# Minibinder designs against a surface-adhesin protein E-like domain

The target was a surface-adhesin protein E-like domain-containing protein from Gemmatimonadota.

Target sequence: MRAHHLLALLPLLAGASASAQTKGKSTAQPRWLEIGKTVVGNPVYLDRRTMTTKGGIITATLRVAFVKPVRTARGELTSSRTIIMVDCAKRELAVKENWYYHDEKANRVYEHKVVGQPGFAKAFEGSMQGVAVAHLCAR

Starting binder sequence: MEEKLYKAIEALLKKAAKVEAAADILLYKEGKHYSVNIPIAEEKGGKKKVIYKEQKLSNLTPEAKIKAIEEIIAELE

The predicted pose of the binder on its target:
Amino acid sequence: MRAHHLLALLPLLAGASASAQTKGKSTAQPRWLEIGKTVVGNPVYLDRRTMTTKGGIITATLRVAFVKPVRTARGELTSSRTIIMVDCAKRELAVKENWYYHDEKANRVYEHKVVGQPGFAKAFEGSMQGVAVAHLCAR
Amino acid sequence: MEEKLYKAIEALLKKAAKVEAAADILLYKEGKHYSVNIPIAEEKGGKKKVIYKEQKLSNLTPEAKIKAIEEIIAELE
Repeated sequence: MRAHHLLALLPLLAGASASAQTKGKSTAQPRWLEIGKTVVGNPVYLDRRTMTTKGGIITATLRVAFVKPVRTARGELTSSRTIIMVDCAKRELAVKENWYYHDEKANRVYEHKVVGQPGFAKAFEGSMQGVAVAHLCAR
Repeated sequence: MEEKLYKAIEALLKKAAKVEAAADILLYKEGKHYSVNIPIAEEKGGKKKVIYKEQKLSNLTPEAKIKAIEEIIAELE
């Protein structure tokens, strides 16, 4: 009797392995770091996992969350992602690629642009580009 | 010229913030031309929204780009 009931406790241990109190990865840093806000109040996030530097140029992906959806005839834009290159010596930024999303979590893309010949330009104040240059070039 | 374009875009973004329009304006170079995405909408009292999804101004003169941006600013309340 006792031996068999001890074996039955195994399912409880498996279930209580939600004892996941031992998650181990609780110290992992989030992928998206908030680095500032645009002047309209949209938070700007940096993808820390894919940021690279080559030849003095930082390549990074930004995400902007829209505090208010941009409503269009075709639906709503709720966020954007932009792949940028930053030259901190000149404090200039180039855009490689941009997405506008209906729903980023569901990967529902409203519009996607690949920039054929990215060119470096000054960022304008109050924009996600200005936030990015200020953050990335502060180091 | 470029300074006037930057000022026009900054004025548009400032106006959007003042009237609490939804906006995510992106100015970038493609080759030698400036392009600008102007996703902007105004929610005011459930009334008409100003909807400008992506506008590419690359085939306009710098002066025409600035004028187009100024017209959008004037449409915001």

All structures and binding outcomes here are computer predictions, not measurements.

## 1. Ala41 to Ser

Swapping Ala41 to Ser in the binder's second strand gave higher predicted affinity than the starting design, the initial reference. Alanine had rested against the target's Val70. Serine lay against target Arg71 and hydrogen-bonded to its backbone, so a small hydroxyl probably suited the exposed polar groups of this loop. Binder Val50 also reached Arg71, while Ile51 left target Thr72. This design became the reference.

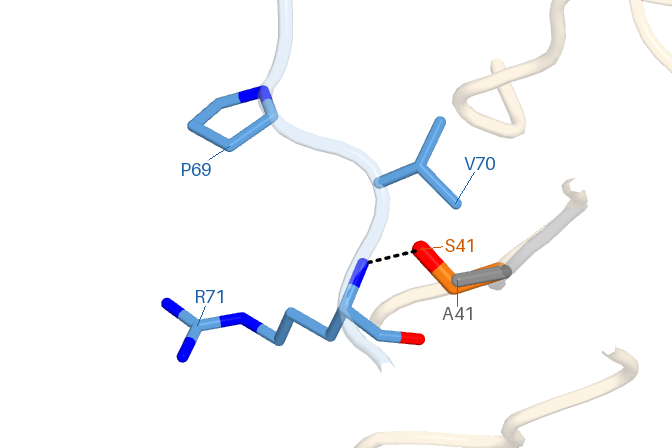
Ala41 to Ser beside target Pro69, Val70 and Arg71, with the old side chain gray, the new one orange and target residues blue. Throughout, dashed lines are the polar contacts of just the one model drawn; the discussion ignores those that don't recur across predictions.

## 2. Asp24 to Val

With Asp24 swapped to Val in its first strand, the binder was expected to attach much less firmly than the reference. Aspartate had touched target Phe66 and hydrogen-bonded to target Ser80. The variant could not be placed reliably on the target, so its contacts are unknown. Losing the carboxylate or adding a branch near the backbone may have been responsible.

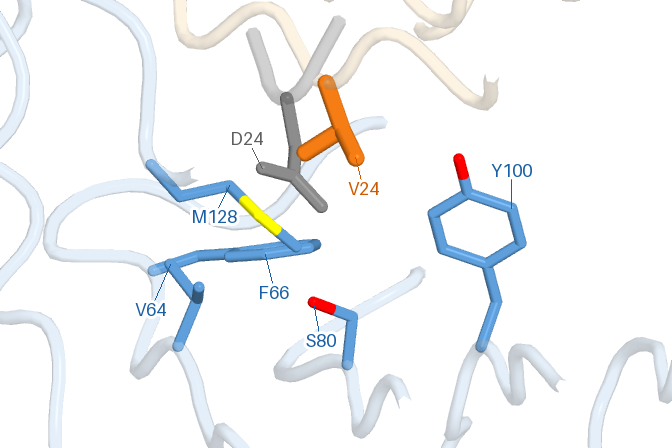
Asp24 to Val, laid onto the earlier pose, with target Phe66, Ser80 and Tyr100.

## 3. Ile25 to Val and Gly31 to Asn

Against the reference, the design swapping Ile25 to Val and Gly31 to Asn lost heavily on predicted affinity. In the first strand, the shorter valine gave up isoleucine's contact with target Phe124 and only grazed Ser127 and Gln129. In the following loop, asparagine kept glycine's backbone pairing with target Gln117 and added a hydrogen bond to it. The binder shifted, losing hydrogen bonds to target Asn42, Lys68 and Glu125. Either swap could have caused the loss.

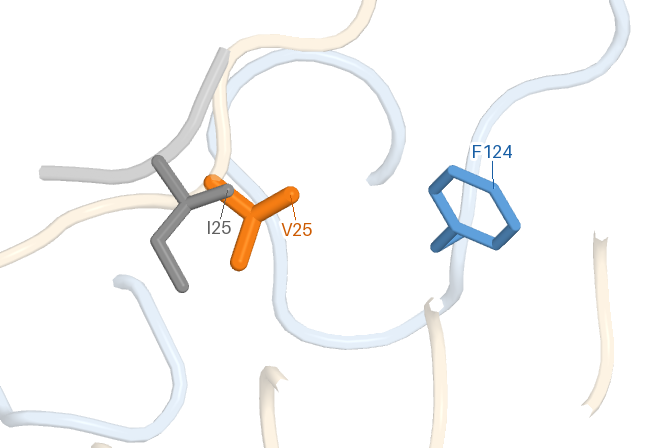
Ile25 to Val beside target Phe124.

## 4. Leu27 to Met and Ile40 to Tyr

The computed outcome of swapping Leu27 to Met and Ile40 to Tyr was a large loss in binding relative to the reference. Methionine, in the first strand, preserved leucine's contact with target Phe124 and its backbone hydrogen bond to Gln129. Tyrosine, in the second, skimmed target Val70 just as isoleucine had. Binder Lys29 lost touch with target Ala121, but so small a change did not explain the drop.

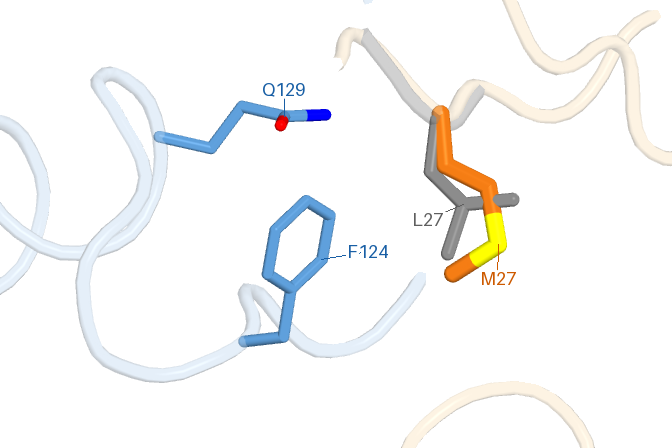
Leu27 to Met with target Phe124 and Gln129.

## 5. Leu27 to His and Tyr52 to His

The mutant swapping Leu27 to His and Tyr52 to His was predicted to bind far less avidly than the reference. His27 kept the backbone bond to target Gln129 but left Phe124, plausibly because a polar ring was a poor substitute for leucine there. His52, in the third strand, retained tyrosine's contact with target Thr72 and gained a hydrogen bond to the Ala73 backbone. Bonds to target Lys68 and Glu125 disappeared elsewhere. The effects of the swaps could not be separated.

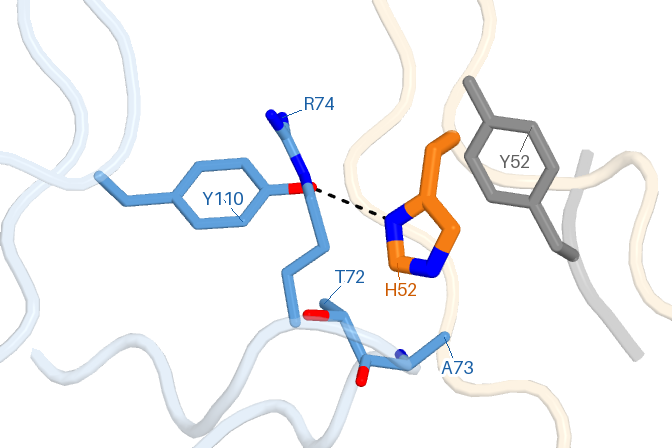
Tyr52 to His, with the old binder laid onto the new pose, near target Thr72, Ala73 and Arg74.

## 6. Asp24 to Thr and Tyr52 to Pro

Swapping Asp24 to Thr and Tyr52 to Pro left modelled affinity far below that of the reference. Threonine still touched target Phe66 but lacked aspartate's hydrogen bond to Ser80. Proline gave up tyrosine's contact with target Thr72 and, having no backbone NH, may have disturbed the third strand. The binder's first helix also lost hydrogen bonds to target Lys122 and Glu125. Both swaps were plausible culprits.

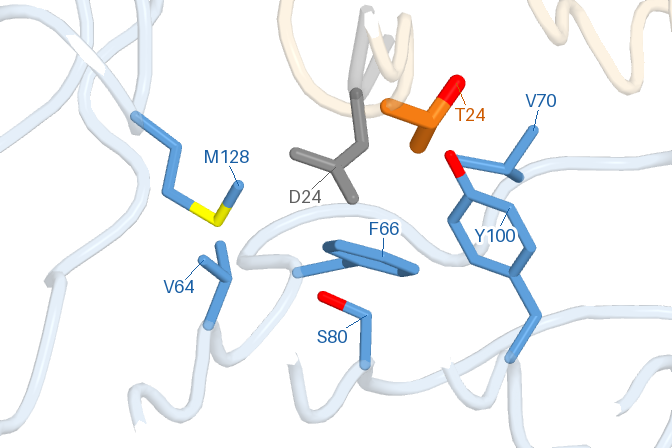
Asp24 to Thr among target Phe66, Ser80 and Tyr100.

## 7. Lys48 to Thr

Carrying the loop swap Lys48 to Thr, the binder was expected to attach about as firmly as the reference. Lysine had made no lasting contact, whereas threonine touched and hydrogen-bonded to target Arg71. Binder Asn37 also gained a bond to target Asn98. Such polar contacts may have done little more than replace bonds to water. The swap was not kept.

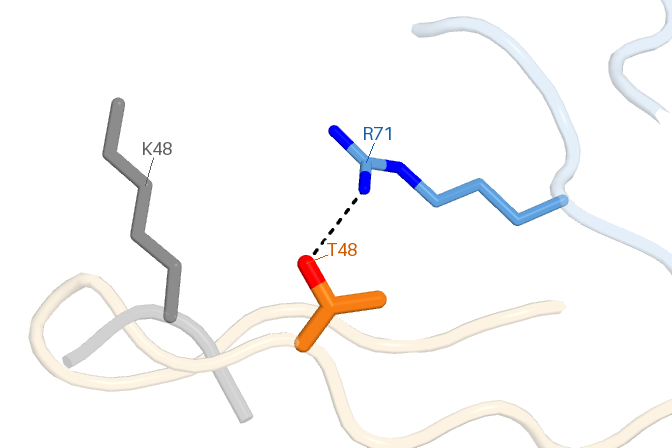
Lys48 to Thr beside target Arg71.

## 8. Glu10 to Asp and Leu13 to Gln

The design swapping Glu10 to Asp and Leu13 to Gln, both in the first helix, roughly tied with the reference on predicted affinity. The shorter aspartate lost glutamate's contact with target Phe124 and its hydrogen bond to the Glu125 backbone. Glutamine bonded to that backbone instead, perhaps compensating, and kept leucine's contacts with target Val39 and Phe124, though not Gly126 or Ser127. Binder Ile25 slipped off Phe124. Neither swap was kept.

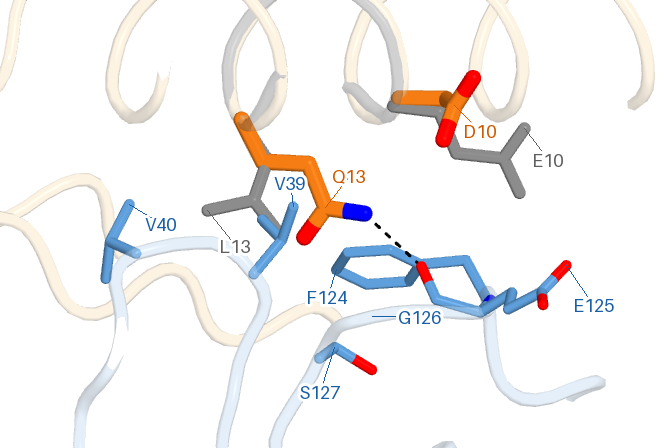
Glu10 to Asp and Leu13 to Gln with target Val39, Phe124 and Glu125.

## 9. Ala17 to Lys

Compared with the reference, the computed binding outcome for Ala17 to Lys was a wash. Alanine, in the first helix, had met target Val39 and Val40, while lysine met only Val39. The salt bridge between binder Glu20 and target Lys68 was also lost. The position seemed to have room for a long, flexible side chain without benefiting from it, and alanine stayed.

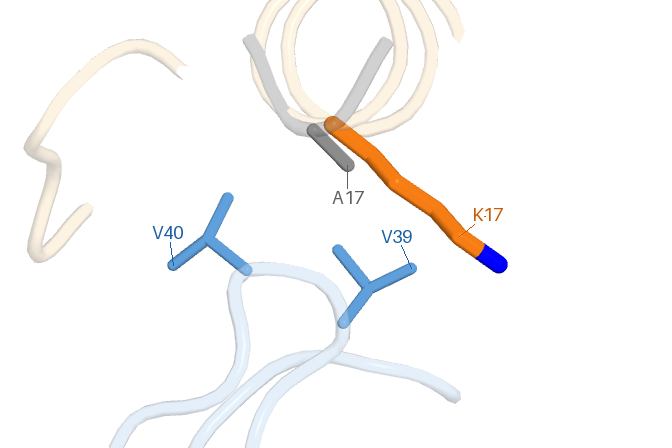
Ala17 to Lys next to target Val39 and Val40.

## 10. Leu27 to Ile

The Leu27 to Ile mutant was predicted to bind much less avidly than the reference. Isoleucine still touched target Phe124 and kept the backbone bond to Gln129. However, binder Glu10 lost its bond to target Glu125, and Leu13 left target Gly126 and Ser127. Moving the side-chain branch may have altered how the helix and strand fitted around Phe124. That remained uncertain, since the same contacts were lost in design 8 without a comparable penalty.

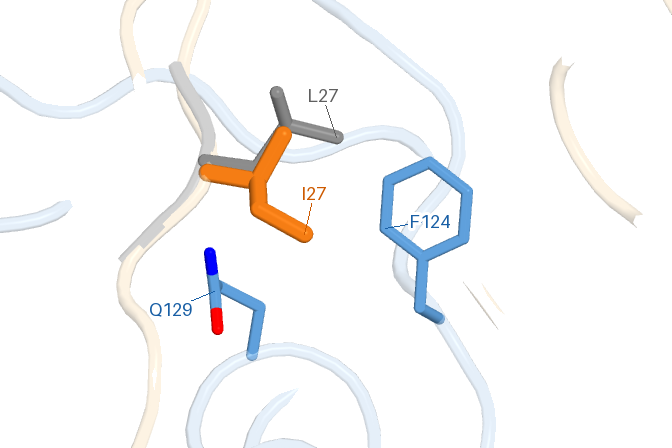
Leu27 to Ile with target Phe124 and Gln129.

## 11. Glu30 to Asp

Swapping Glu30 to Asp in the first strand left predicted affinity about the same as the reference's. The shorter acid lost the salt bridge to target Lys113, stayed against Val115, and hydrogen-bonded to the backbone of Gln117 rather than Gly116. Binder Glu10 also lost its bond to target Glu125. Neither that bond nor the salt bridge appeared essential. Glutamate was retained.

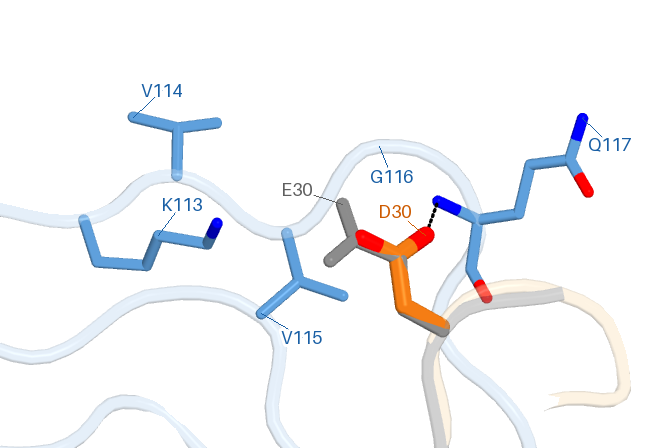
Glu30 to Asp near target Lys113, Val115, Gly116 and Gln117.

## 12. Gly31 to Ser

With Gly31 swapped to Ser, the binder was expected to attach far less firmly than the reference. Glycine had paired with the backbone of target Gln117, and no dependable placement emerged for the variant. Glycine allows backbone angles that most residues resist, which this loop may have needed. Asparagine had preserved the pairing in design 3, though that design also fared badly.

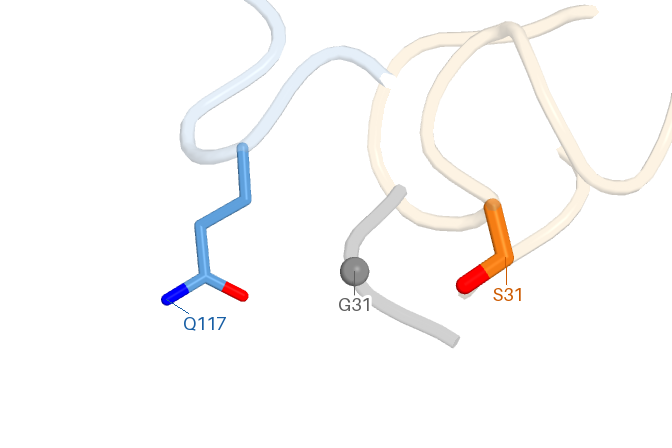
Gly31 to Ser, laid onto the earlier pose, beside target Gln117.

## 13. Asp24 to Lys and Asn37 to His

Against the reference, the design swapping Asp24 to Lys and Asn37 to His lost by a wide margin on predicted affinity. Aspartate had engaged target Phe66 and Ser80, while asparagine, in the second strand, had touched and hydrogen-bonded to target Tyr100. The variant's position on the target was too uncertain to assign contacts. A long, positive side chain at 24 may have been a poor fit, but histidine could also have contributed.

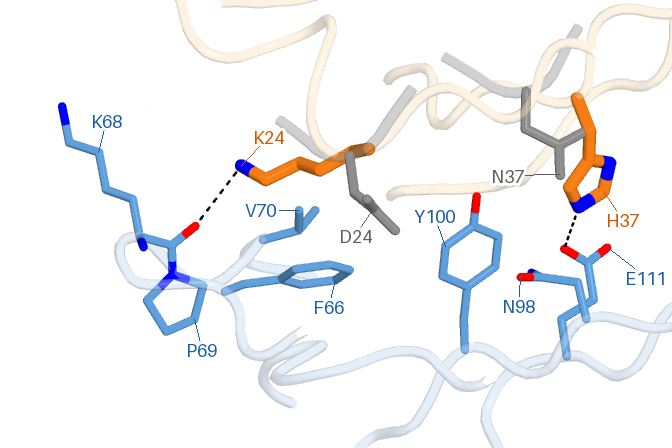
Asp24 to Lys and Asn37 to His near target Phe66, Asn98 and Tyr100.

## 14. Tyr28 to Trp and Lys56 to Tyr

The modelled outcome of swapping Tyr28 to Trp and Lys56 to Tyr was essentially no change in binding from the reference. In the first strand, tryptophan covered target Val95 and Val115 as tyrosine had, suggesting that either ring suited this hydrophobic patch. Position 56, in the third strand, made no persistent contact with either side chain. Neither swap was carried forward.

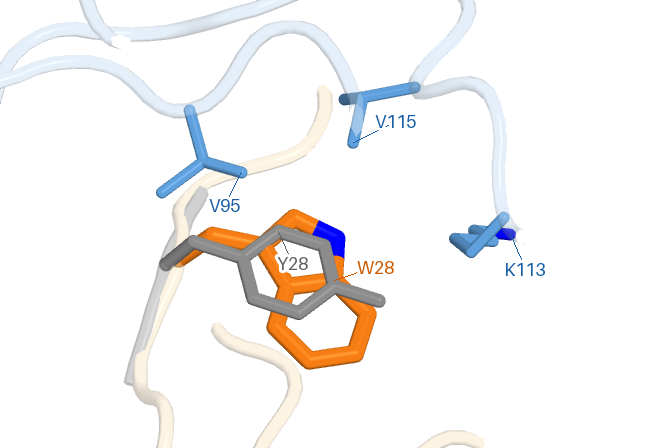
Tyr28 to Trp with target Val95, Lys113 and Val115.

## 15. Ile9 to Leu and Pro39 to Arg

The mutant swapping Ile9 to Leu and Pro39 to Arg was predicted to bind more avidly than the reference. Leucine, in the first helix, kept isoleucine's contact with target Phe124. Arginine, in the second strand, lay against target Tyr100 as proline had and added a salt bridge to Glu111. That charge pairing was an attractive explanation, but neither swap was tested alone.

Elsewhere, binder Tyr6 reached target Ala123 and Leu13 reached Val40. Binder Asp24 hydrogen-bonded to target Tyr100 instead of Ser80, and the Glu20 salt bridge to target Lys68 was lost. This design became the reference.

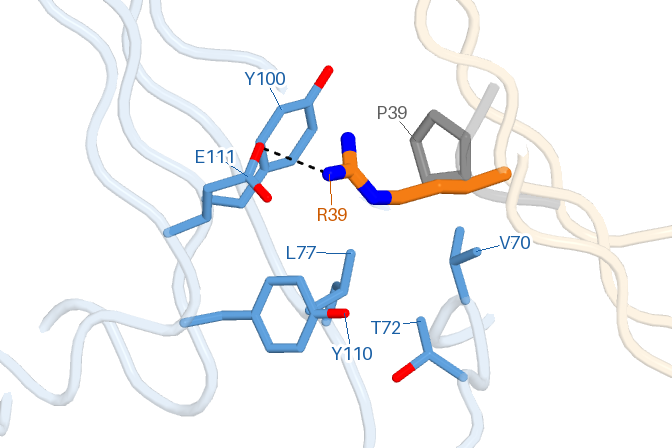
Pro39 to Arg with target Tyr100, Tyr110 and Glu111.

## 16. Val50 to Ile

Swapping Val50 to Ile in the third strand gave about the same predicted affinity as the reference. Both side chains leaned on target Arg71, and the extra carbon found no new partner. Valine was retained.

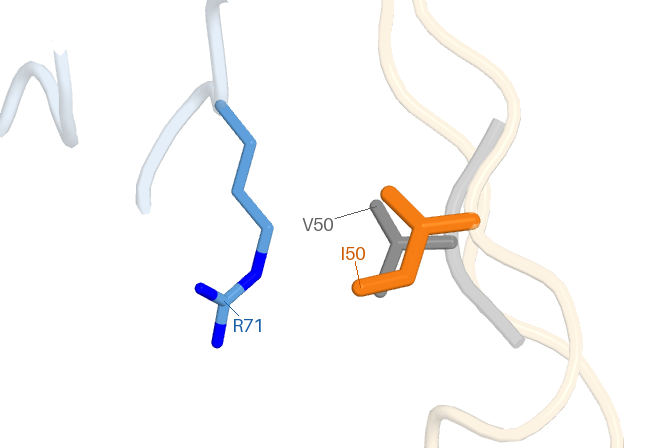
Val50 to Ile beside target Arg71.

## Final design and what the predictions favored

The best design overall was design 15, carrying Ile9 to Leu, Pro39 to Arg and Ala41 to Ser. It was predicted to bind better than the starting design, with a confidently modelled interface.

Final binder sequence: MEEKLYKALEALLKKAAKVEAAADILLYKEGKHYSVNIRISEEKGGKKKVIYKEQKLSNLTPEAKIKAIEEIIAELE

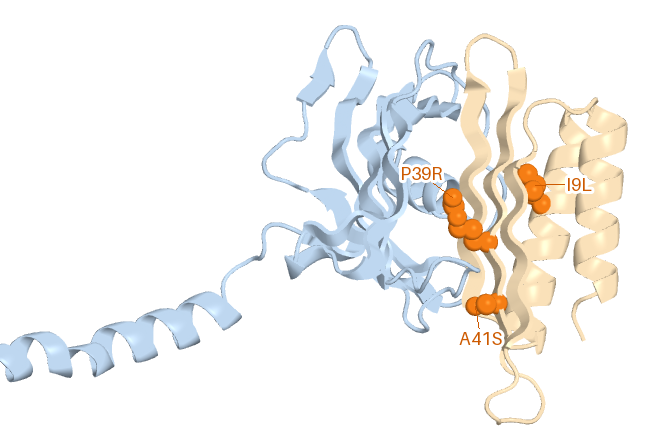
The final complex, with the target pale blue, the binder pale orange and side chains that differ from the start as orange spheres.

The predictions favored a largely hydrophobic cluster around target Phe124, formed by binder Tyr6, Leu9, Leu13, Ile25 and Leu27. Position 27 appeared to need leucine specifically: every design replacing it fared much worse, including isoleucine alone. Further along, an aromatic ring at binder position 28 suited target Val95 and Val115, and Gly31 was preferred for backbone pairing with target Gln117.

Among polar positions, the predictions favored binder Asp24 beside target Phe66, although its hydrogen-bond partner could vary. They also favored serine at 41 for the target's Arg71 backbone and, with less certain credit, arginine at 39 for target Tyr100 and Glu111.

The swaps tried at binder positions 10, 13, 17, 28, 30, 48, 50 and 56 were tolerated without predicted gain. The clearest things to avoid were replacements of binder Asp24, Leu27 and Gly31, even ones that looked chemically conservative.